# A two-helix minibinder against dihydrofolate reductase

The starting design was a 65-residue minibinder that laid two helices against a dihydrofolate reductase from Bacillota.

Target sequence: MQEEIKMKKVVLYIAQSLDGYIADKEGSINWFGGQGTAMIDDRTYFKFIKKIDTVIMGRHTYNQIVNESSPDSWAYQGMTSYVLTRKPRPDTDEIKFIQTDAAHLVNDLVEKGGKDIWVVGGATIVDELIKADLIDIYCIATMPIILGAGKRLFESETSEIPLRLVKSKTHDGIITSVYKRREEDDAD

Starting design: DEAEDKLYKQYKREAQKFKKKLKEVKKSKKLTKKEKKKKEKKLYKQFEQMFLYFQRQFLKLAKQQ

Folding the sequences together gives this model.
Amino acid sequence: MQEEIKMKKVVLYIAQSLDGYIADKEGSINWFGGQGTAMIDDRTYFKFIKKIDTVIMGRHTYNQIVNESSPDSWAYQGMTSYVLTRKPRPDTDEIKFIQTDAAHLVNDLVEKGGKDIWVVGGATIVDELIKADLIDIYCIATMPIILGAGKRLFESETSEIPLRLVKSKTHDGIITSVYKRREEDDAD
Amino acid sequence: DEAEDKLYKQYKREAQKFKKKLKEVKKSKKLTKKEKKKKEKKLYKQFEQMFLYFQRQFLKLAKQQ
């Protein structure tokens, strides 16, 4: 008996403020961290990236990485990166520039098997995939800060999506929660 | 494994250096509020670059496995 080919899961692993923002107005990360002003030093993130072979991001996120965060070397070496952009650009071995929308790209990718897809951001790509109900796993790190303004993780126009809490943990005031989509025939 | 443990320990050391520098800026009596904000922004940018460096190293190890 042959088992079905395992489809890729689409994972949103992202940090938010207590009041639901994933970026402040200035694009700063000085609000990331625990209650002792320490940055996250939990090994969970580094274990997570071992499960990923594909990343998806928007143009603004790509530009921030290559111009500011990691200008000397690509941050996601060893993974295939898809950058959604309206501007044609030549692909590299590891970076593919795609002019289609995020939902079409995800639907094409999940059937390829292998490891999972990480939706890196920004807010527009995340919003599109949530509205389409294409996120399989929500891994949300909630930081102990209220930002008051910025880019929201969730927009008010999203349809209701029932979720099931798989696990949660706390470290230094940061709550990391993992949810999956609730299935109608789950027995628990 | 031993390689991941060693890499993680290196990351922790760099993260602690960042925490110490940030604490020194926050506690400074010589810096104005504007100067503290500028120095903190620079430190967080440097931390982001360091974090992404370690991400690349962890990805290299995962690919070898």

All structures and effects on binding described here were computed, not measured. Residues belong to the binder unless marked as the target's.

Helix 1 set Tyr8 and Tyr11 against target Phe46, while Glu4 and Asp5 formed salt bridges with target Lys50 and Arg43, respectively. On helix 2, Phe51, Phe58 and Leu59 covered a hydrophobic patch made of target Tyr45, Phe46, Ile49 and Met79. Gln55 hydrogen-bonded to target Tyr45 and the backbone of target Ala75. Nearby, Glu48 lay against target Ser69, and Leu52 against target Ala75.

## The inner faces of both helices

Round 1 tried Leu52His on helix 2, and predicted affinity stayed about the same. Histidine kept the contact with target Ala75 and also reached target Ser69 and Ser70, but the wider coverage brought no clear benefit. Leucine stayed.

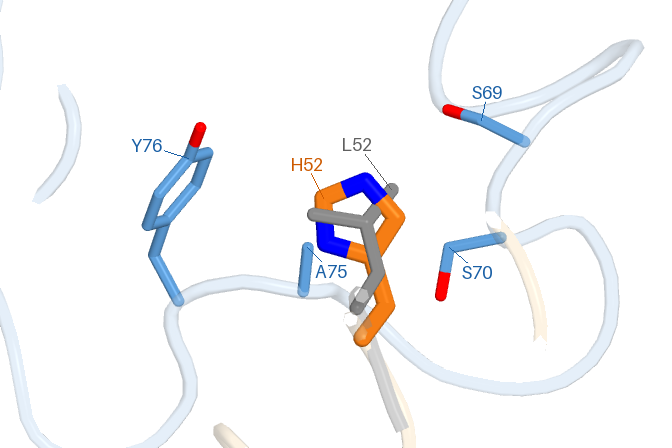
Leu52His beside target Ser69, Ser70, Ala75 and Tyr76, with the old side chain gray, the new one orange and target residues blue. Dashes in these pictures mark polar contacts in a single prediction; the text counts only contacts that most of the models share.

In round 2, Phe18His/Leu22Ala on helix 1 came out level with the start. His18 rested on target Met39, where phenylalanine had made no lasting contact, and position 22 went from grazing target Thr37 to grazing target Met39. Lys19 also gained a salt bridge to target Asp41. These additions made no net difference, and the pair was dropped.

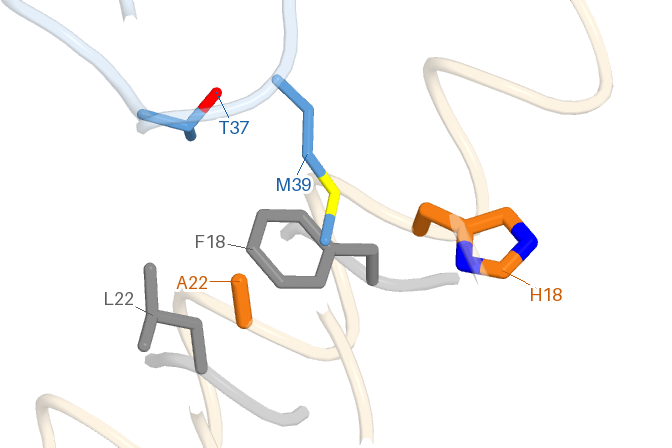
Phe18His/Leu22Ala with target Thr37 and Met39.

Glu4Lys/Gln49Met/Phe51Tyr, in round 3, fell far behind in the prediction and was discarded. The binder could not be placed reliably, so there were no new contacts to read. Lys4 may have been repelled by target Lys50, the glutamate's former partner, but any of the three mutations could have contributed.

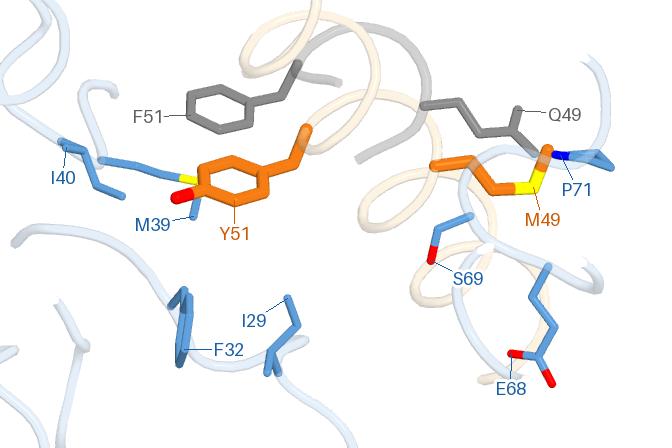
Phe51Tyr and Gln49Met with target Phe32, Met39, Ile40, Glu68, Ser69 and Pro71.

Round 4 introduced Tyr11Phe/Leu52Phe, and predicted affinity was higher. Phe11 kept the contact with target Phe46 and added target Ile40 and Asp42. Phe52 spread from target Ala75 onto target Ser69 and Ser70. Nonpolar rings plausibly fitted these surfaces better, although neither mutation was tested alone. This design became the running best.

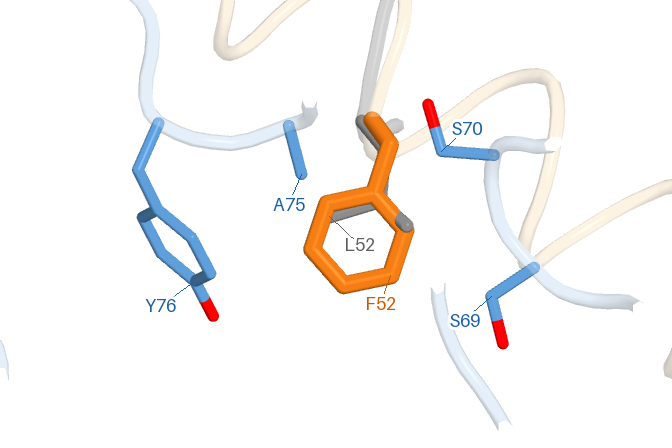
Leu52Phe with target Ser69, Ser70, Ala75 and Tyr76.

With Phe52Trp/Ala62Gly, round 5 came out behind the running best in the prediction. The larger ring added target Tyr76 to its contacts, but Gly62 lost alanine's hold on target Lys50, and Phe18 left target Met39, which it touched in the running best. Glycine tends to loosen helices, so the cost could have come from either site. Neither change was kept.

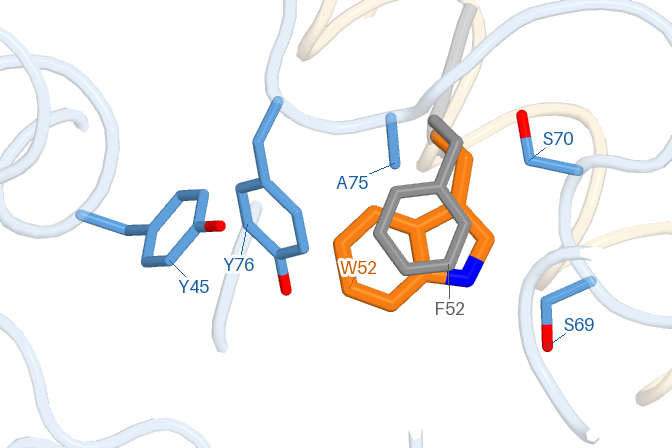
Phe52Trp with target Tyr45, Ser69, Ser70, Ala75 and Tyr76.

Round 6 tested Phe51Tyr/Ala62Gly, which gave far lower predicted affinity and was rejected. The ring at 51 stayed on target Tyr45 but traded target Ile40 for target Phe46. Gly62 again lost target Lys50, and both Phe18 and Phe47 came off target Met39. Since round 5 shared the glycine and lost less, a hydroxyl at 51 may have been poorly tolerated in this hydrophobic patch.

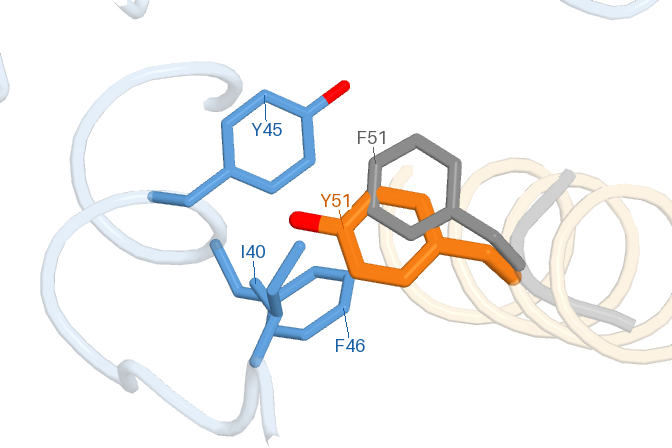
Phe51Tyr with target Ile40, Tyr45 and Phe46.

## The surface around target Ser69, and the binder's N-terminus

Gln49Arg, on helix 2, came out ahead in the prediction in round 7. Arginine preserved glutamine's hydrogen bond to the backbone of target Glu68 and leaned on target Pro71 instead of target Ser69. Its length and positive charge may have suited this stretch, which carries acidic residues. On helix 1, Tyr8 gained a hydrogen bond to target Asp42, Ala15 met target Met39, and Gln16 met target Thr37. Arg49 joined the running best.

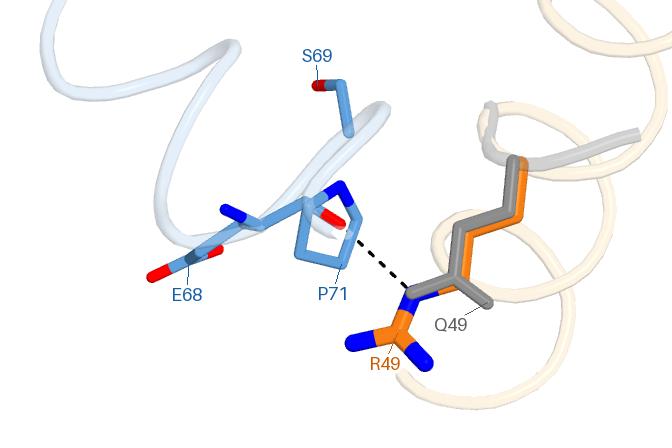
Gln49Arg with target Glu68, Ser69 and Pro71.

Round 8 made the single mutation Phe52Tyr, and predicted affinity was lower. Both rings touched target Ser69, Ser70 and Ala75, so the contacts did not explain the loss. One possibility was that the hydroxyl gave up water without finding a partner. Phe52 was retained.

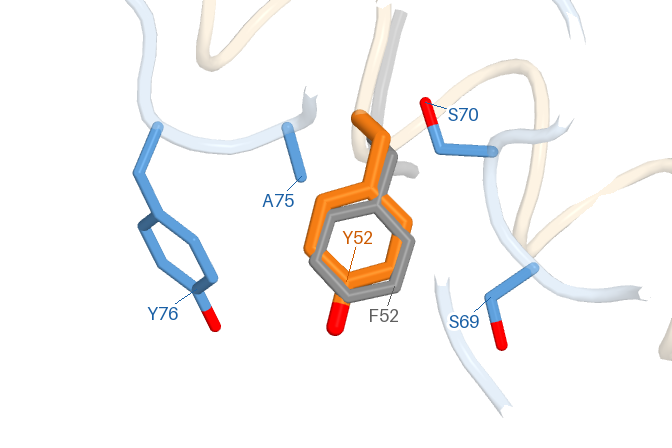
Phe52Tyr with target Ser69, Ser70, Ala75 and Tyr76.

Asp1Ser, in round 9, left the prediction essentially unchanged. Neither side chain engaged the target from this loop position at the start of the chain, and Asp1 stayed.

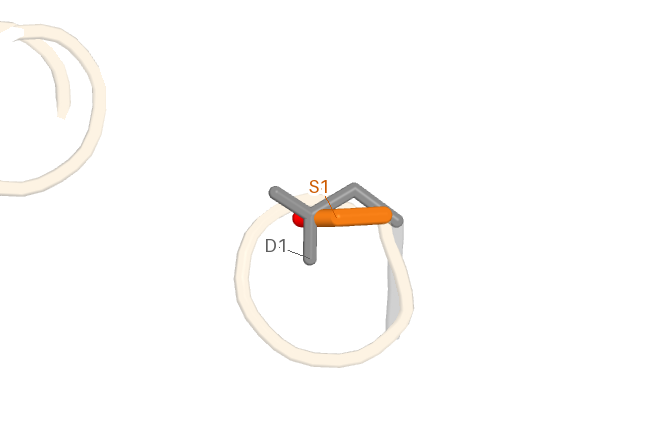
Asp1Ser, with no target residue near enough to be drawn.

## Along helix 2

In round 10, Glu48Asp/Phe58Tyr/Leu59Asp came out far behind in the prediction and was dropped. No dependable binding arrangement emerged. Previously, Glu48 had hydrogen-bonded to target Ser69, Phe58 had covered target Phe46, and Leu59 had nestled among target Ile49, Tyr76 and Met79. A carboxylate in that last, oily site would probably be costly, though its share could not be separated.

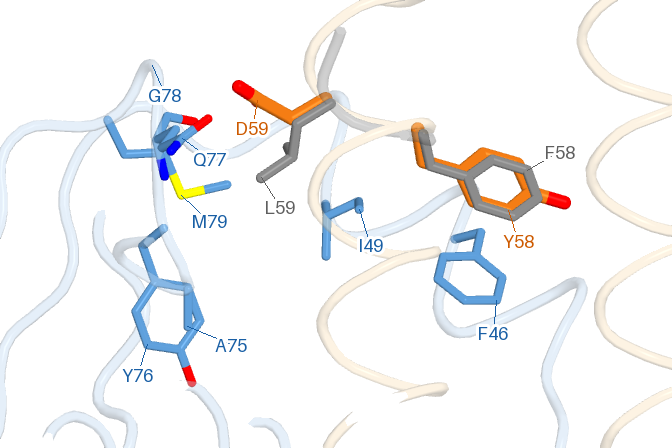
Leu59Asp and Phe58Tyr with target Phe46, Ile49, Tyr76 and Met79.

Round 11 reversed a charge with Glu48Lys, and predicted affinity was lower. The hydrogen bond to target Ser69 disappeared, and lysine only brushed target Asn30, Glu68 and Ser69. Although Lys45 picked up target Glu68, the helix 1 contacts gained in round 7 were lost. Glutamate, apparently the better partner for the serine hydroxyl, was kept.

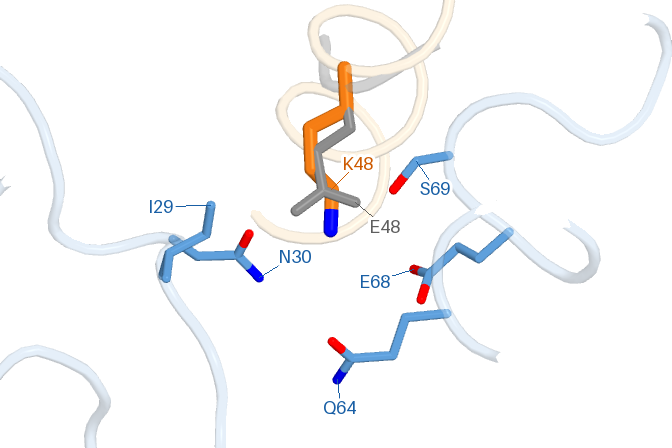
Glu48Lys with target Asn30, Gln64, Glu68 and Ser69.

Phe58Tyr alone, in round 12, put the design far behind in the prediction. Tyrosine still lay on target Phe46 and also reached target Ile49. Tyr8 shifted its hydrogen bond from target Asp42 to the backbone of target Asp41, while Ala15 and Gln16 lost their contacts. A polar hydroxyl was probably unwelcome against these hydrophobic side chains, and it could have contributed to the outcome of round 10. Phe58 stayed.

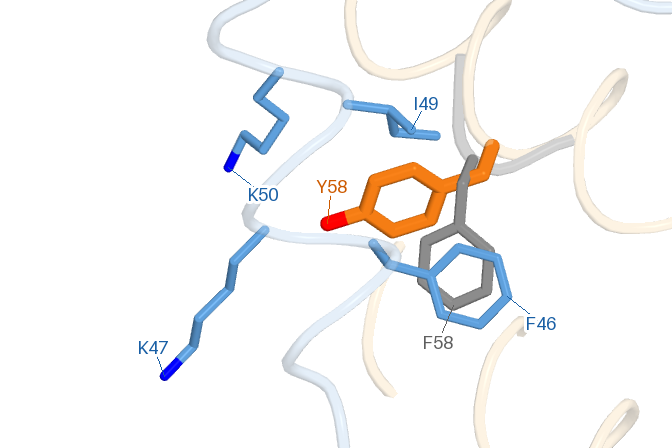
Phe58Tyr with target Phe46, Lys47, Ile49 and Lys50.

For Tyr44Lys/Lys63Arg, in round 13, predicted affinity was lower. Tyr44 had rested on target Asn30 and hydrogen-bonded to its backbone, whereas Lys44 touched target Ile29 instead. Arg63 firmed up a marginal contact with target Gly78 and bonded to the backbone of target Gln77. Meanwhile, Tyr8 lost target Asp42 and Phe46, and Ala15 lost target Met39. The losses seemed to outweigh the gains, and the pair was set aside.

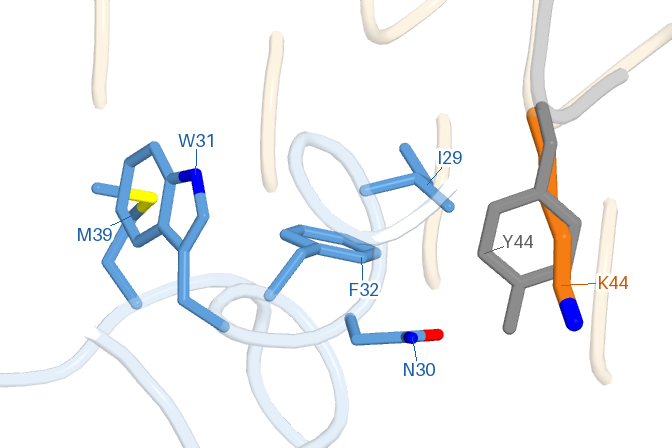
Tyr44Lys with target Ile29, Asn30, Trp31, Phe32 and Met39.

Round 14 combined Lys41Ser/Arg49Val/Phe52Leu and came out behind in the prediction. Ser41 hydrogen-bonded to target Asn30, which lysine had only skimmed, and Leu52 touched the same residues as phenylalanine. Val49 sat on target Ser69, without arginine's bond to target Glu68 or its reach to target Pro71. The helix 1 contacts from round 7 also went. Undoing earlier mutations was a likely cause, but none was isolated, and the running best stood.

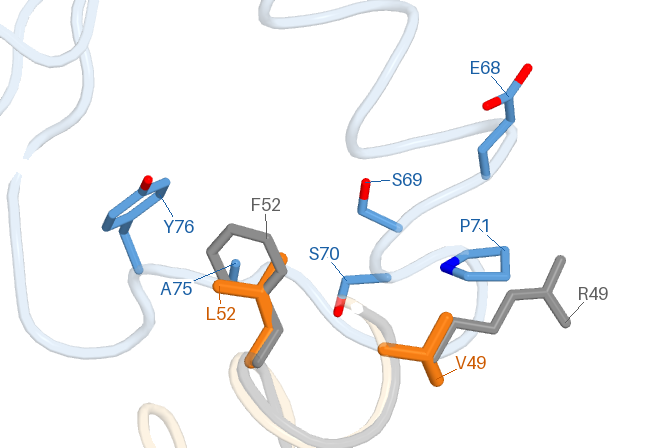
Phe52Leu and Arg49Val with target Glu68, Ser69, Ser70, Pro71 and Ala75.

Tyr44Phe/Leu59Val made little difference to predicted affinity in round 15 and was not adopted. Phe44 gave up the backbone hydrogen bond but stayed on target Asn30 and added target Met39. Val59 kept target Ile49 while exchanging target Tyr76 and Met79 for target Gly78. Arg49 lost its bond to target Glu68, and Lys63 gained one to the backbone of target Gly78. Keeping a ring at 44 and a nonpolar side chain at 59 may have been enough.

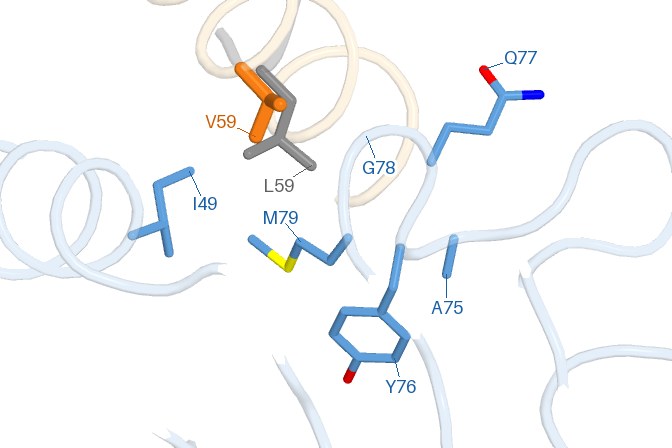
Leu59Val with target Ile49, Tyr76, Gly78 and Met79.

Round 16 brought Arg49Met/Phe51Trp, and predicted affinity was far lower. Met49 touched target Pro71 but could not donate a hydrogen bond to target Glu68. Trp51 kept target Tyr45 and added target Ile40, while the helix 1 contacts from round 7 vanished. The bulkier ring might have shifted the binder, though its effect was entangled with the loss of arginine. Both were discarded.

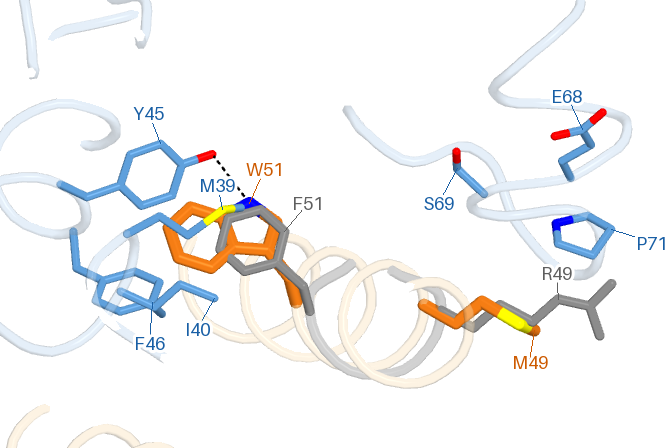
Arg49Met/Phe51Trp with target Ile40, Tyr45, Phe46, Glu68 and Pro71.

## Around target Met39 and Tyr45

In round 17, Ala15Val on helix 1 came out behind in the prediction. Alanine had fitted against target Met39, whereas valine made only a glancing contact with target Asp41. Phe18 moved from target Met39 to target Thr37, Gln16 lost target Thr37, and Tyr8 lost its bond to target Asp42. The branched side chain may have been too bulky for close approach to this target loop, and Ala15 remained.

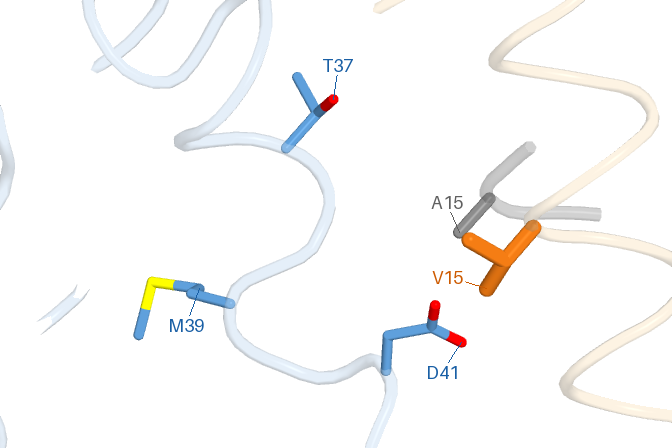
Ala15Val with target Thr37, Met39 and Asp41.

Round 18 tried Gln16Lys/Lys45Ile/Gln55Thr, and predicted affinity was higher. Position 16 still touched target Thr37, and position 45 still only grazed target Glu68. The smaller Thr55 kept the hydrogen bond to target Tyr45 but shed glutamine's packing and its bond to the backbone of target Ala75. Lys12 gained a salt bridge to target Asp42, though it also neared the like-charged target Arg43. Phe11 gained contact with target Asp42, while Asp5 lost its salt bridge and Tyr8 its hydrogen bond. These mixed changes did not single out a cause, and all three mutations were carried forward.

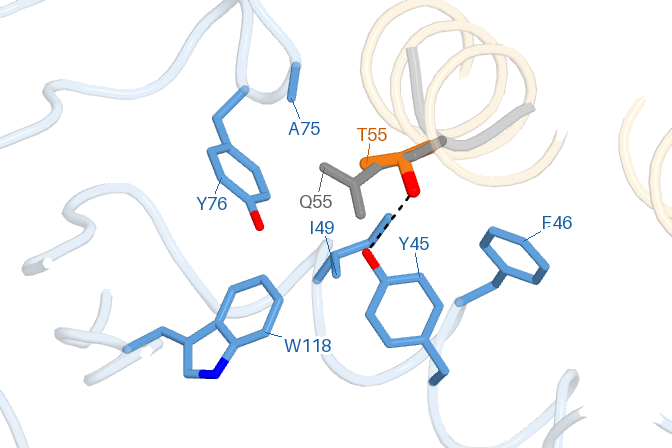
Gln55Thr with target Tyr45, Phe46, Ile49, Ala75 and Tyr76.

## The whole interface

The design from round 18 was the best overall and came out far ahead of the start in the prediction. It carried Tyr11Phe/Gln16Lys/Lys45Ile/Gln49Arg/Leu52Phe/Gln55Thr, and its interface was modelled with confidence.

Final design: DEAEDKLYKQFKREAKKFKKKLKEVKKSKKLTKKEKKKKEKKLYIQFERMFFYFTRQFLKLAKQQ

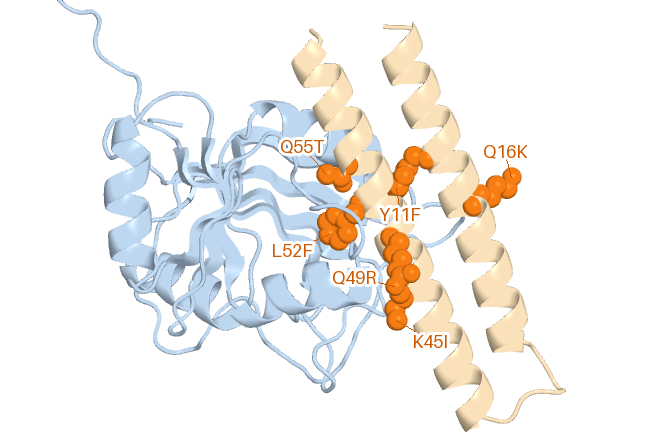
The final complex, with the target pale blue, the binder pale orange and side chains that differ from the start as orange spheres.

The predictions favored a nonpolar center over target Ile40, Tyr45, Phe46 and Ile49, built from phenylalanines at 11, 51 and 58 and an aliphatic residue at 59. Another phenylalanine, at 52, suited the surface around target Ser69, Ser70 and Ala75. Around this center they favored glutamate at 48 for target Ser69, arginine at 49 for target Glu68 and Pro71, and a hydrogen-bonding side chain at 55 for target Tyr45. They also favored a small alanine at 15 against target Met39 and, less certainly, an aromatic ring at 44 beside target Asn30.

The clearest things to avoid, each tested alone, were tyrosine at 52 and especially 58, lysine at 48 and valine at 15. Larger or more polar rings at 51, lysine at 4 or 44, aspartate at 59 and glycine at 62 appeared only in losing combinations, so the case against them was weaker. Overall, the predictions favored matching each site's size and polarity over simply touching more of the target.